# Fitting a minibinder to a DUF1330 protein

How does a small protein grip a surface where nonpolar side chains sit among charged ones? It has to shield the greasy patches from water without burying a charge that has no partner. That is the problem posed by this largely helical site on a DUF1330 domain-containing protein from Campylobacterales.

Target sequence: MTTYVIGQICITDPVKWTEYKSKVQCTLEPYGGRVLLRGKHIDSFVGTIEYPDIVVIEFDSHENATHWFNSDEYQSIIAIRDKGAKITLHLFQ

Starting binder, 87 residues in three helices: SNEIEDIYLDLLEELENSEKPFEEIEKDGKQILKKAEDFARDMLRRRGVSEEEVEKRVKEYMKVNRKQMKELLKKVKERKKEREKNQ

The predicted pose of the binder on its target:
């Protein structure tokens, strides 16, 4: 069943965050991950938002998303990810 | 169609406000691309992908990065030029 990884992002260092983004793309390919969109908060109809940027990544399955996240390649760039932004990553179906 | 990943767009505000000459900003952009390319190549080699296939996959991956970096640098150059006119 199609699985979405949704990131909520507060960029703290744009240069490091951009380096992470440029590296993350190739880590997704072996697991069939596709970035569907990246967006910035512009307004709210209801409620408040803490981390104003979002990313949505699509996978064919929960297993593929999990293998990607736990891969040596992805894990090798989490240090630069965390230097670049505060982030949450959550899975949805 | 238009699902463009904005890999580099977050740099626009910082780069357009930089006091660096545009040529230096362009050099920095080339270095960022090189880091992404080297990482992709190393990743594929560690997975045991053949050298011929590594080159093919790295070339495909880097098409998006190069296109988006070119677009970013064009915007930075245009915005810096525009500010110089208005002073």
């Amino acid at each position: 069943m199609t699985t979405y990884v949704i990131g909520q992002i507060c960029i703290t260092d744009p240069v490091k965050w951009t380096e992470y983004k440029s590296k993350v793309q190739c880590t997704l390919e072996p697991y069939g991950g596709r970035v569907l969109l990246r967006g910035k908060h512009i307004d709210s109809f209801v409620g408040t938002i803490e981390y104003p940027d979002i990313v949505v990544i699509e996978f064919d399955s929960h297993e593929n998303a999990t293998h990607w996240f736990n891969s040596d390649e992805y894990q090798s760039i989490i240090a630069i990810r965390d230097k670049g932004a505060k982030i949450t990553l959550h899975l949805f179906q | 169609s238009n699902e463009i990943e904005d890999i580099y767009l977050d740099l626009l505000e910082e780069l357009e406000n930089s006091e660096k000459p545009f040529e230096e900003i362009e050099k920095d952009g080339k270095q960022i691309l090189k880091k992404a390319e080297d990482f992709a190549r190393d990743m594929l080699r560690r997975r045991g992908v053949s050298e011929e296939e590594v080159e093919k996959r790295v070339k495909e991956y880097m098409k998006v990065n190069r296109k988006q970096m070119k677009e970013l640098l064009k915007k930075v150059k245009e915005r810096k030029k525009e500010r110089e006119k208005n002073q």

All structures and binding effects described here are computed, and none has been measured.

Each mutant is made from the reference, the best design so far, and compared with it. The starting binder is the first reference. Target residues are always identified as such, and all others belong to the binder.

## Helix 1 and its partners across the site

Would you keep the E14Y/D28E mutant or drop it? Keep it; predicted binding improves, and it becomes the reference. On helix 1, E14 only grazes target P14, whereas Y14 lies against target P14 and V15. On helix 2, D28 has no lasting contact and E28 just reaches target V15. D6 also meets target R38, while L11 leaves target P14. An aromatic ring covering a nonpolar patch is a plausible explanation, though the two changes are not tested separately.

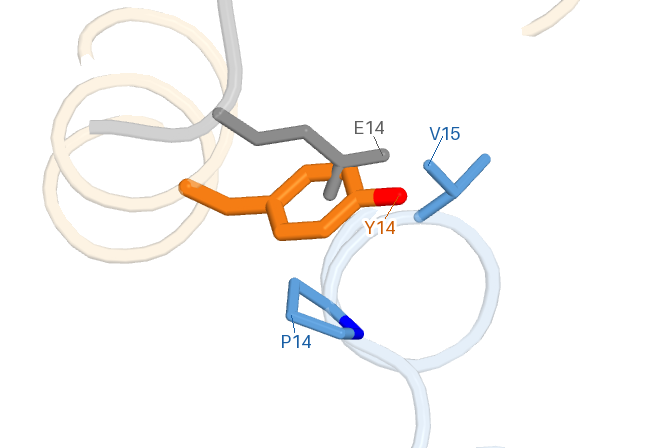
E14Y beside target P14 and V15, with the old side chain gray, the new one orange and target residues blue. Here and below, any dashes link polar atoms that lie close in one sampled model; the text follows the consensus of the predictions, so the two can differ.

What is the expected binding outcome of D10L/Y61L? Probably much diminished binding. In the reference, D10 touches target I11 and forms salt bridges with target K21 and K40. Y61, on helix 3, hydrogen-bonds to the backbone of target S22 and touches target C26. The mutant cannot be placed reliably on the target, perhaps because leucine side chains can supply neither salt bridges nor hydrogen bonds.

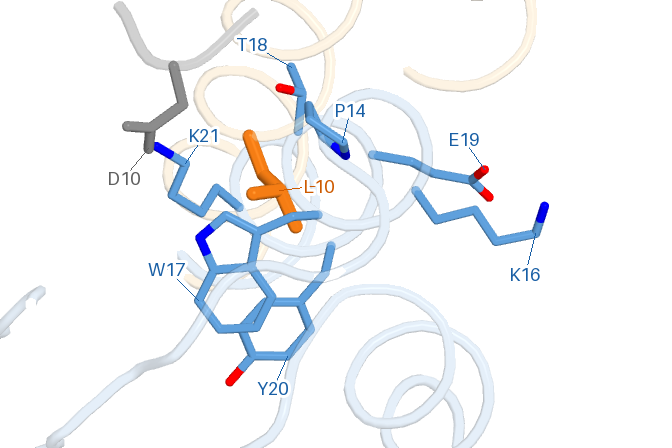
D10L, overlaid on the reference pose, with target P14 and K16 through K21.

Does I32Y/K35M/Y61F make this a better binder? No, it is predicted to be a far worse one, with no dependable bound structure. In the reference, I32 rests against target T18 and K35 pairs with target E19. Tyrosine adds bulk at 32, methionine removes the charge at 35, and phenylalanine lacks the hydroxyl that Y61 offers to target S22. Any of these could contribute.

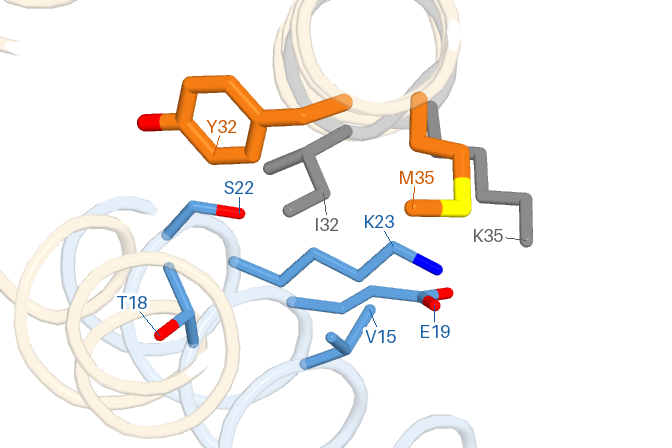
K35M and I32Y, overlaid on the reference pose, with target V15, T18, E19, S22 and K23.

Can you tell whether E3Y/L11E/Y14R binds less or more avidly than the reference? Far less avidly, by prediction. Before the changes, E3 in a loop touches target V35, while L11 and Y14 together cover target P14, V15 and T18. The mutant's own contacts are uncertain, but bringing charged groups against that mostly nonpolar patch is likely to be costly.

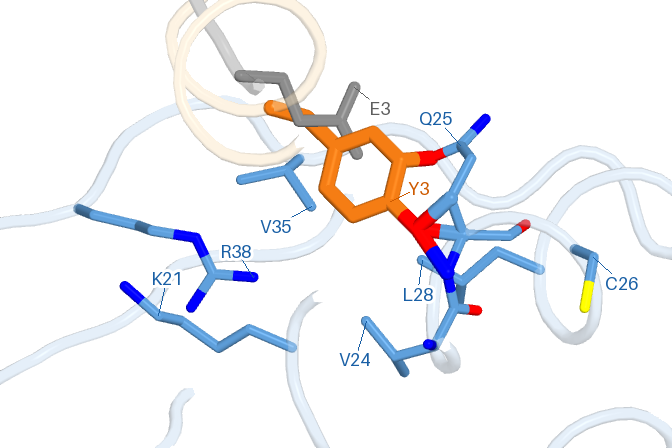
E3Y with target residues including K21, Q25, V35 and R38.

Would you keep I7Q/V64R/K85N or drop it? Keep it; modelled binding improves, and all three changes enter the reference. I7 leans on target K21 and S22. Q7 retains the backbone hydrogen bond to target K21 but lies against target R38 and hydrogen-bonds to it. L11 regains target P14 and I32 reaches target V15, while D6 loses its contacts with target K21 and R38, and D10 its bridge to target K21.

Positions 64 and 85, on helix 3, have no lasting target contact before or after. With such mixed gains and losses, the contacts do not reveal which change helps.

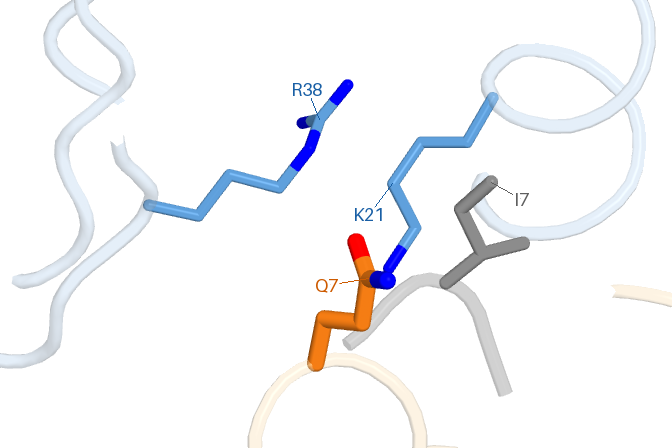
I7Q with target K21 and R38, the old binder overlaid on the new pose.

## Helix 2 and the surrounding contacts

What binding outcome do you expect from E28F/N65S? Probably much weaker binding. In this reference, E28 rests against target V15 and N65 brushes target S22, and neither replacement holds a contact. L11 also loses target P14 and I32 loses target V15, although D10 recovers its bridge to target K21. Thinner coverage of the nonpolar patch may explain the drop, despite the greasier side chain at 28.

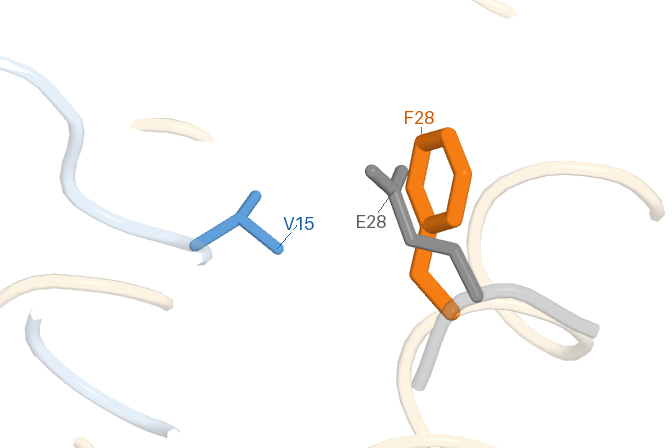
E28F with target V15.

Does L11Y/I32L/F39Q improve the binder? No, it is computed to be far worse, and its placement is unresolved. In the reference, F39 on helix 2 nestles among target K23, C26, T27 and I77, while L11 and I32 both meet target V15 and T18. Polar glutamine is probably a poor substitute for that ring, but the altered shapes at 11 and 32 could also be responsible.

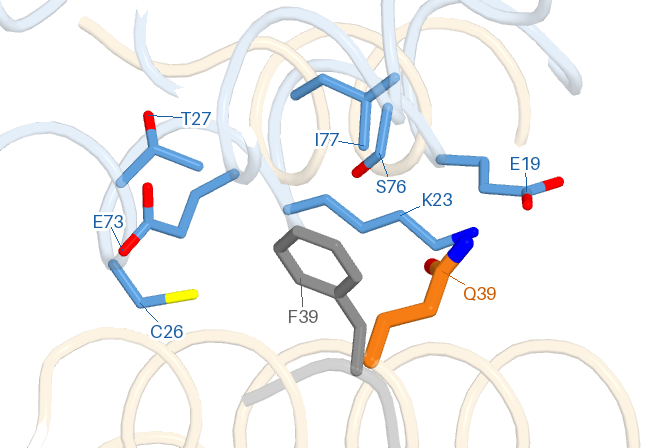
F39Q, overlaid on the reference pose, with target residues including K23, C26, T27 and I77.

Would you say I32L/K35I binds less or more avidly than the reference? Much less avidly, according to the prediction, which offers no trustworthy arrangement of the complex. Isoleucine cannot reproduce the salt bridge from K35 to target E19. Leucine matches I32 in size but branches farther from the backbone, so it may fit target V15 and T18 less well.

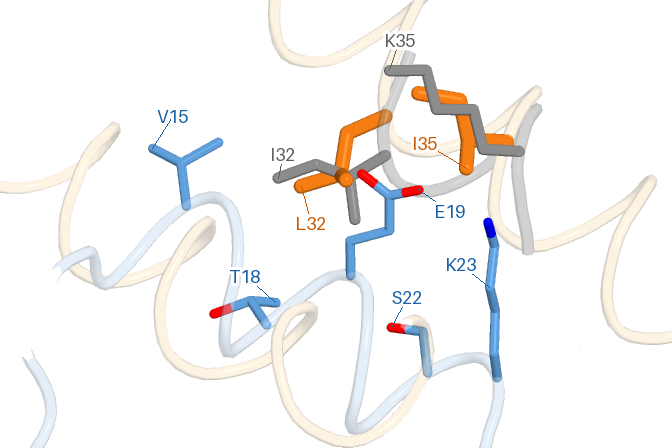
K35I and I32L, overlaid on the reference pose, with target V15, T18, E19, S22 and K23.

## From the target's strands to its loop

Is D10G/R47F a mutant to keep or drop? Drop it; predicted binding suffers greatly. D10 reaches the target's strands, touching target I11 and pairing with target K40, whereas G10 merely skims target P14. Glycine also tends to destabilize helices. F47 preserves the contact of R47 with P30 in a target loop and adds target E73, while I32 loses target V15. The losses seem to outweigh anything the new ring provides.

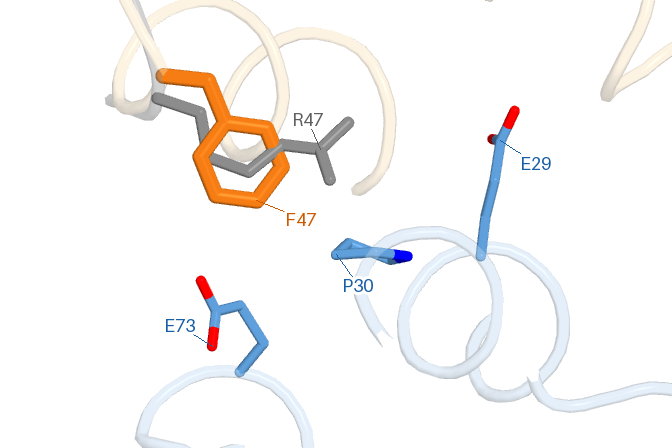
R47F with target E29, P30 and E73.

What is the expected outcome of D10E/F39T? Probably sharply reduced binding, with a complex too uncertain to supply new contacts. Glutamate keeps the charge that pairs D10 with target K40 but carries it one carbon farther out. Threonine is much smaller than F39 and probably cannot span the surface from target K23 to I77. Either change could account for the loss.

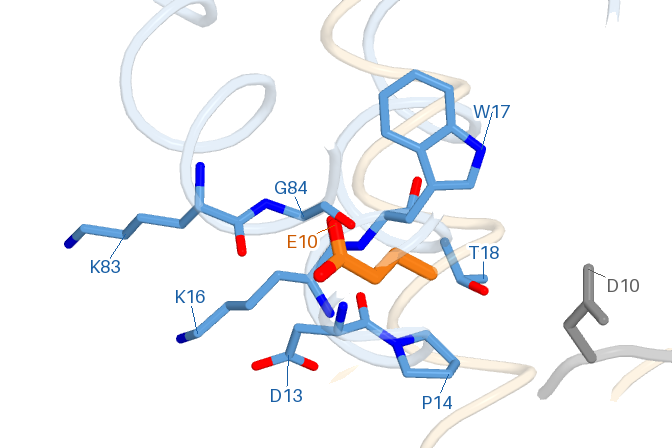
D10E, overlaid on the reference pose, with target residues including D13, P14, W17 and T18.

## Along the target's helical face

Does L11K/A36M make a better binder? No, a far worse one is predicted, with no convincing fit to the target. L11 ordinarily covers target P14, V15 and T18, and little A36 sits against target S22. Lysine may bury an unpaired charge, and methionine may crowd a close approach between the proteins.

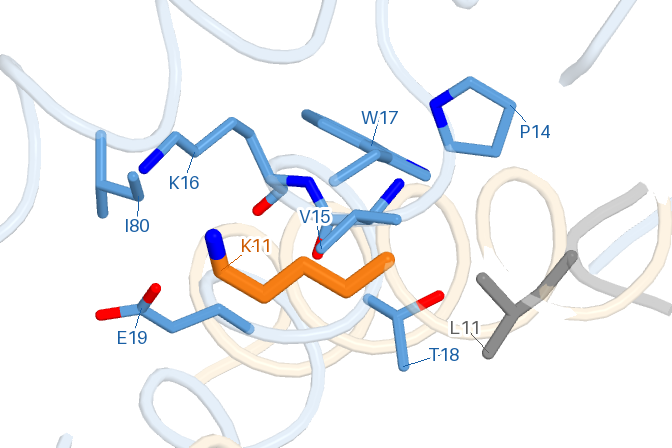
L11K, overlaid on the reference pose, with target P14 through E19 and I80.

Does Q7N/R47W bind less or more avidly than the reference? Less avidly, as modelled. The shorter N7 keeps the hydrogen bonds to target K21 and R38 but no longer lies against the latter. W47, like R47, meets only target P30. L11 loses target P14 and A36 loses target S22, while D10 regains its bridge to target K21. Looser packing is a possible cause.

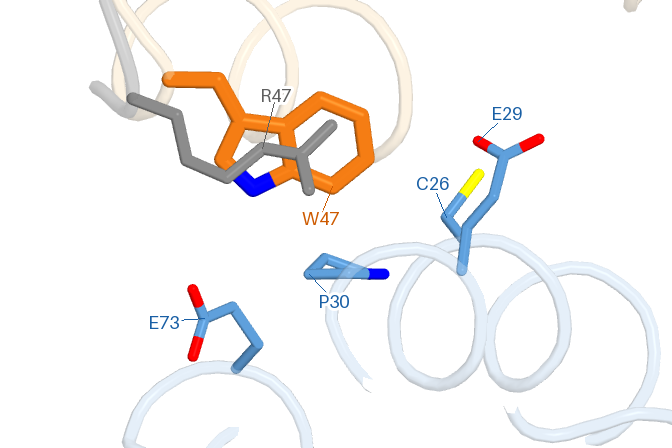
R47W with target C26, E29, P30 and E73.

Would you keep Q7F/D10E/L11A or drop it? Drop it; computed binding suffers badly, and no reliable binding mode emerges. Phenylalanine lacks the amide that Q7 presents to target R38, glutamate lengthens the side chain paired with target K40, and alanine offers little of leucine's cover for target P14, V15 and T18. Their individual costs cannot be separated.

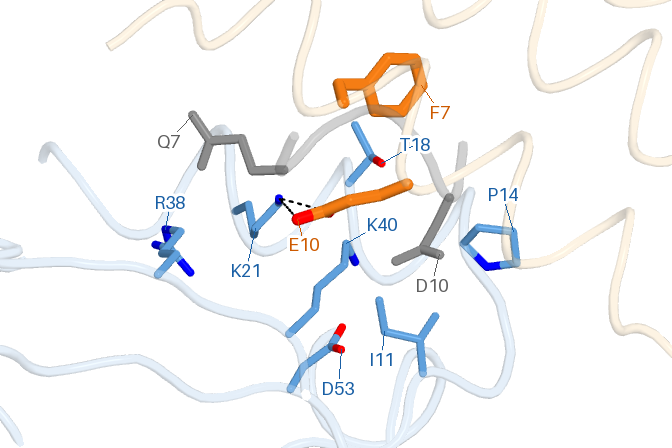
D10E and Q7F with target I11, P14, T18, K21, R38, K40 and D53.

What should Q7I/L15Y do to binding? Probably improve it, so this mutant becomes the reference. L15 hardly reaches target V15, whereas Y15 settles against it. Restoring I7 trades the contacts with target R38 for packing against target K21, which also regains its backbone hydrogen bond with D6 and salt bridge with D10. L11 loses target P14 and A36 loses target S22. The gain may come from the added ring, the restored contacts or both.

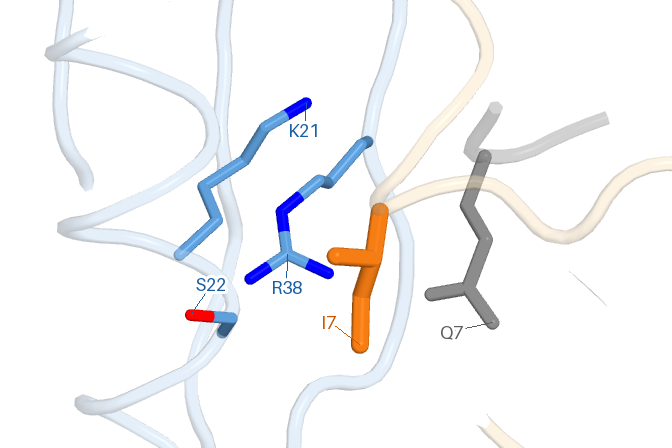
Q7I with target K21, S22 and R38, the old binder overlaid on the new pose.

Does Y15R/I32L make this binder better? No, much worse by prediction. R15 only brushes target V15, where Y15 sits snugly, and L32 keeps target T18 but gives up target V15. Y14 loses that valine too. D6 loses its hydrogen bond to target K21, although I7 gains target S22. Uncovering the valine is a likely cause, with neither change singled out.

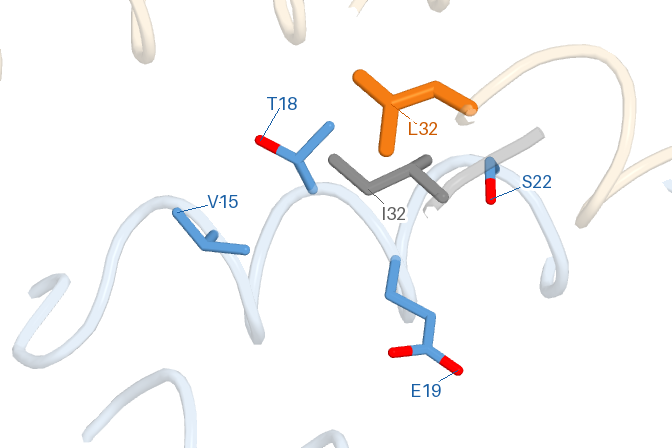
I32L with target V15, T18, E19 and S22.

Can you tell whether I32R/K35N binds less or more avidly than the reference? It is predicted to bind far less avidly. R32 still lies against target T18 and hydrogen-bonds to it and to the backbone of target V15, but no longer packs against the valine. N35 scarcely reaches target E19, and the salt bridge disappears.

Elsewhere, E3 pairs with target R38, I7 meets target S22 and R46 meets target E73, while D6 and I7 lose their backbone hydrogen bonds to target K21 and Y8 leaves target T18. The new contacts apparently fail to repay what is lost.

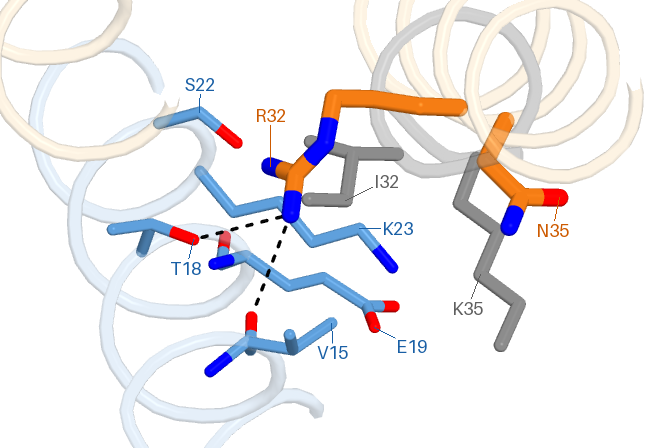
I32R and K35N with target V15, T18, E19, S22 and K23.

## The whole interface

The best design overall is the reference established by Q7I/L15Y. It differs from the start by E14Y/L15Y/D28E/V64R/K85N and is predicted to bind far better, with a confidently modelled interface.

Final sequence: SNEIEDIYLDLLEYYENSEKPFEEIEKEGKQILKKAEDFARDMLRRRGVSEEEVEKRVKEYMKRNRKQMKELLKKVKERKKERENNQ

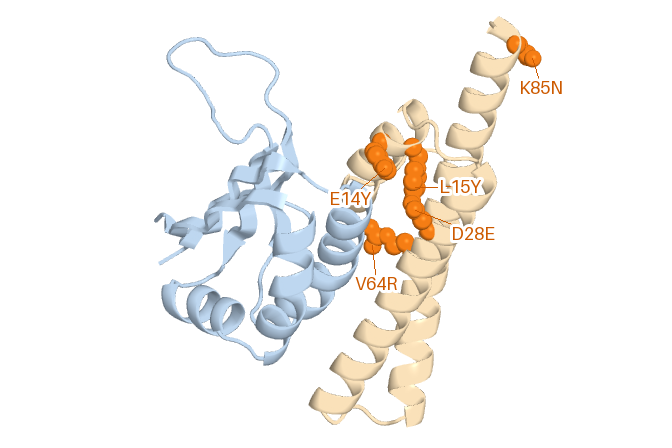
The final complex, with the target pale blue, the binder pale orange and side chains that differ from the start as orange spheres.

The predictions favor generous nonpolar cover over target P14, V15 and T18, supplied by tyrosines at 8, 14 and 15, leucine at 11 and isoleucine at 32. Around that patch they favor matched charges, with D10 facing target K21 and K40, and K35 facing target E19. The favored designs also retain the ring of F39 against target K23, T27 and I77, and the hydroxyl of Y61 at the backbone of target S22. Position 7 accommodates isoleucine or glutamine, each with a backbone hydrogen bond to target K21.

The predictions disfavor mutants that put charges at 11, 14, 15 or 32, remove the charges at 10 or 35, or replace F39 with a smaller polar residue. Even the conservative I32L and D10E appear only in mutants predicted to bind far worse. Because every mutant combines changes, these preferences are inferences about groups of residues, and no single change is proven to be the cause.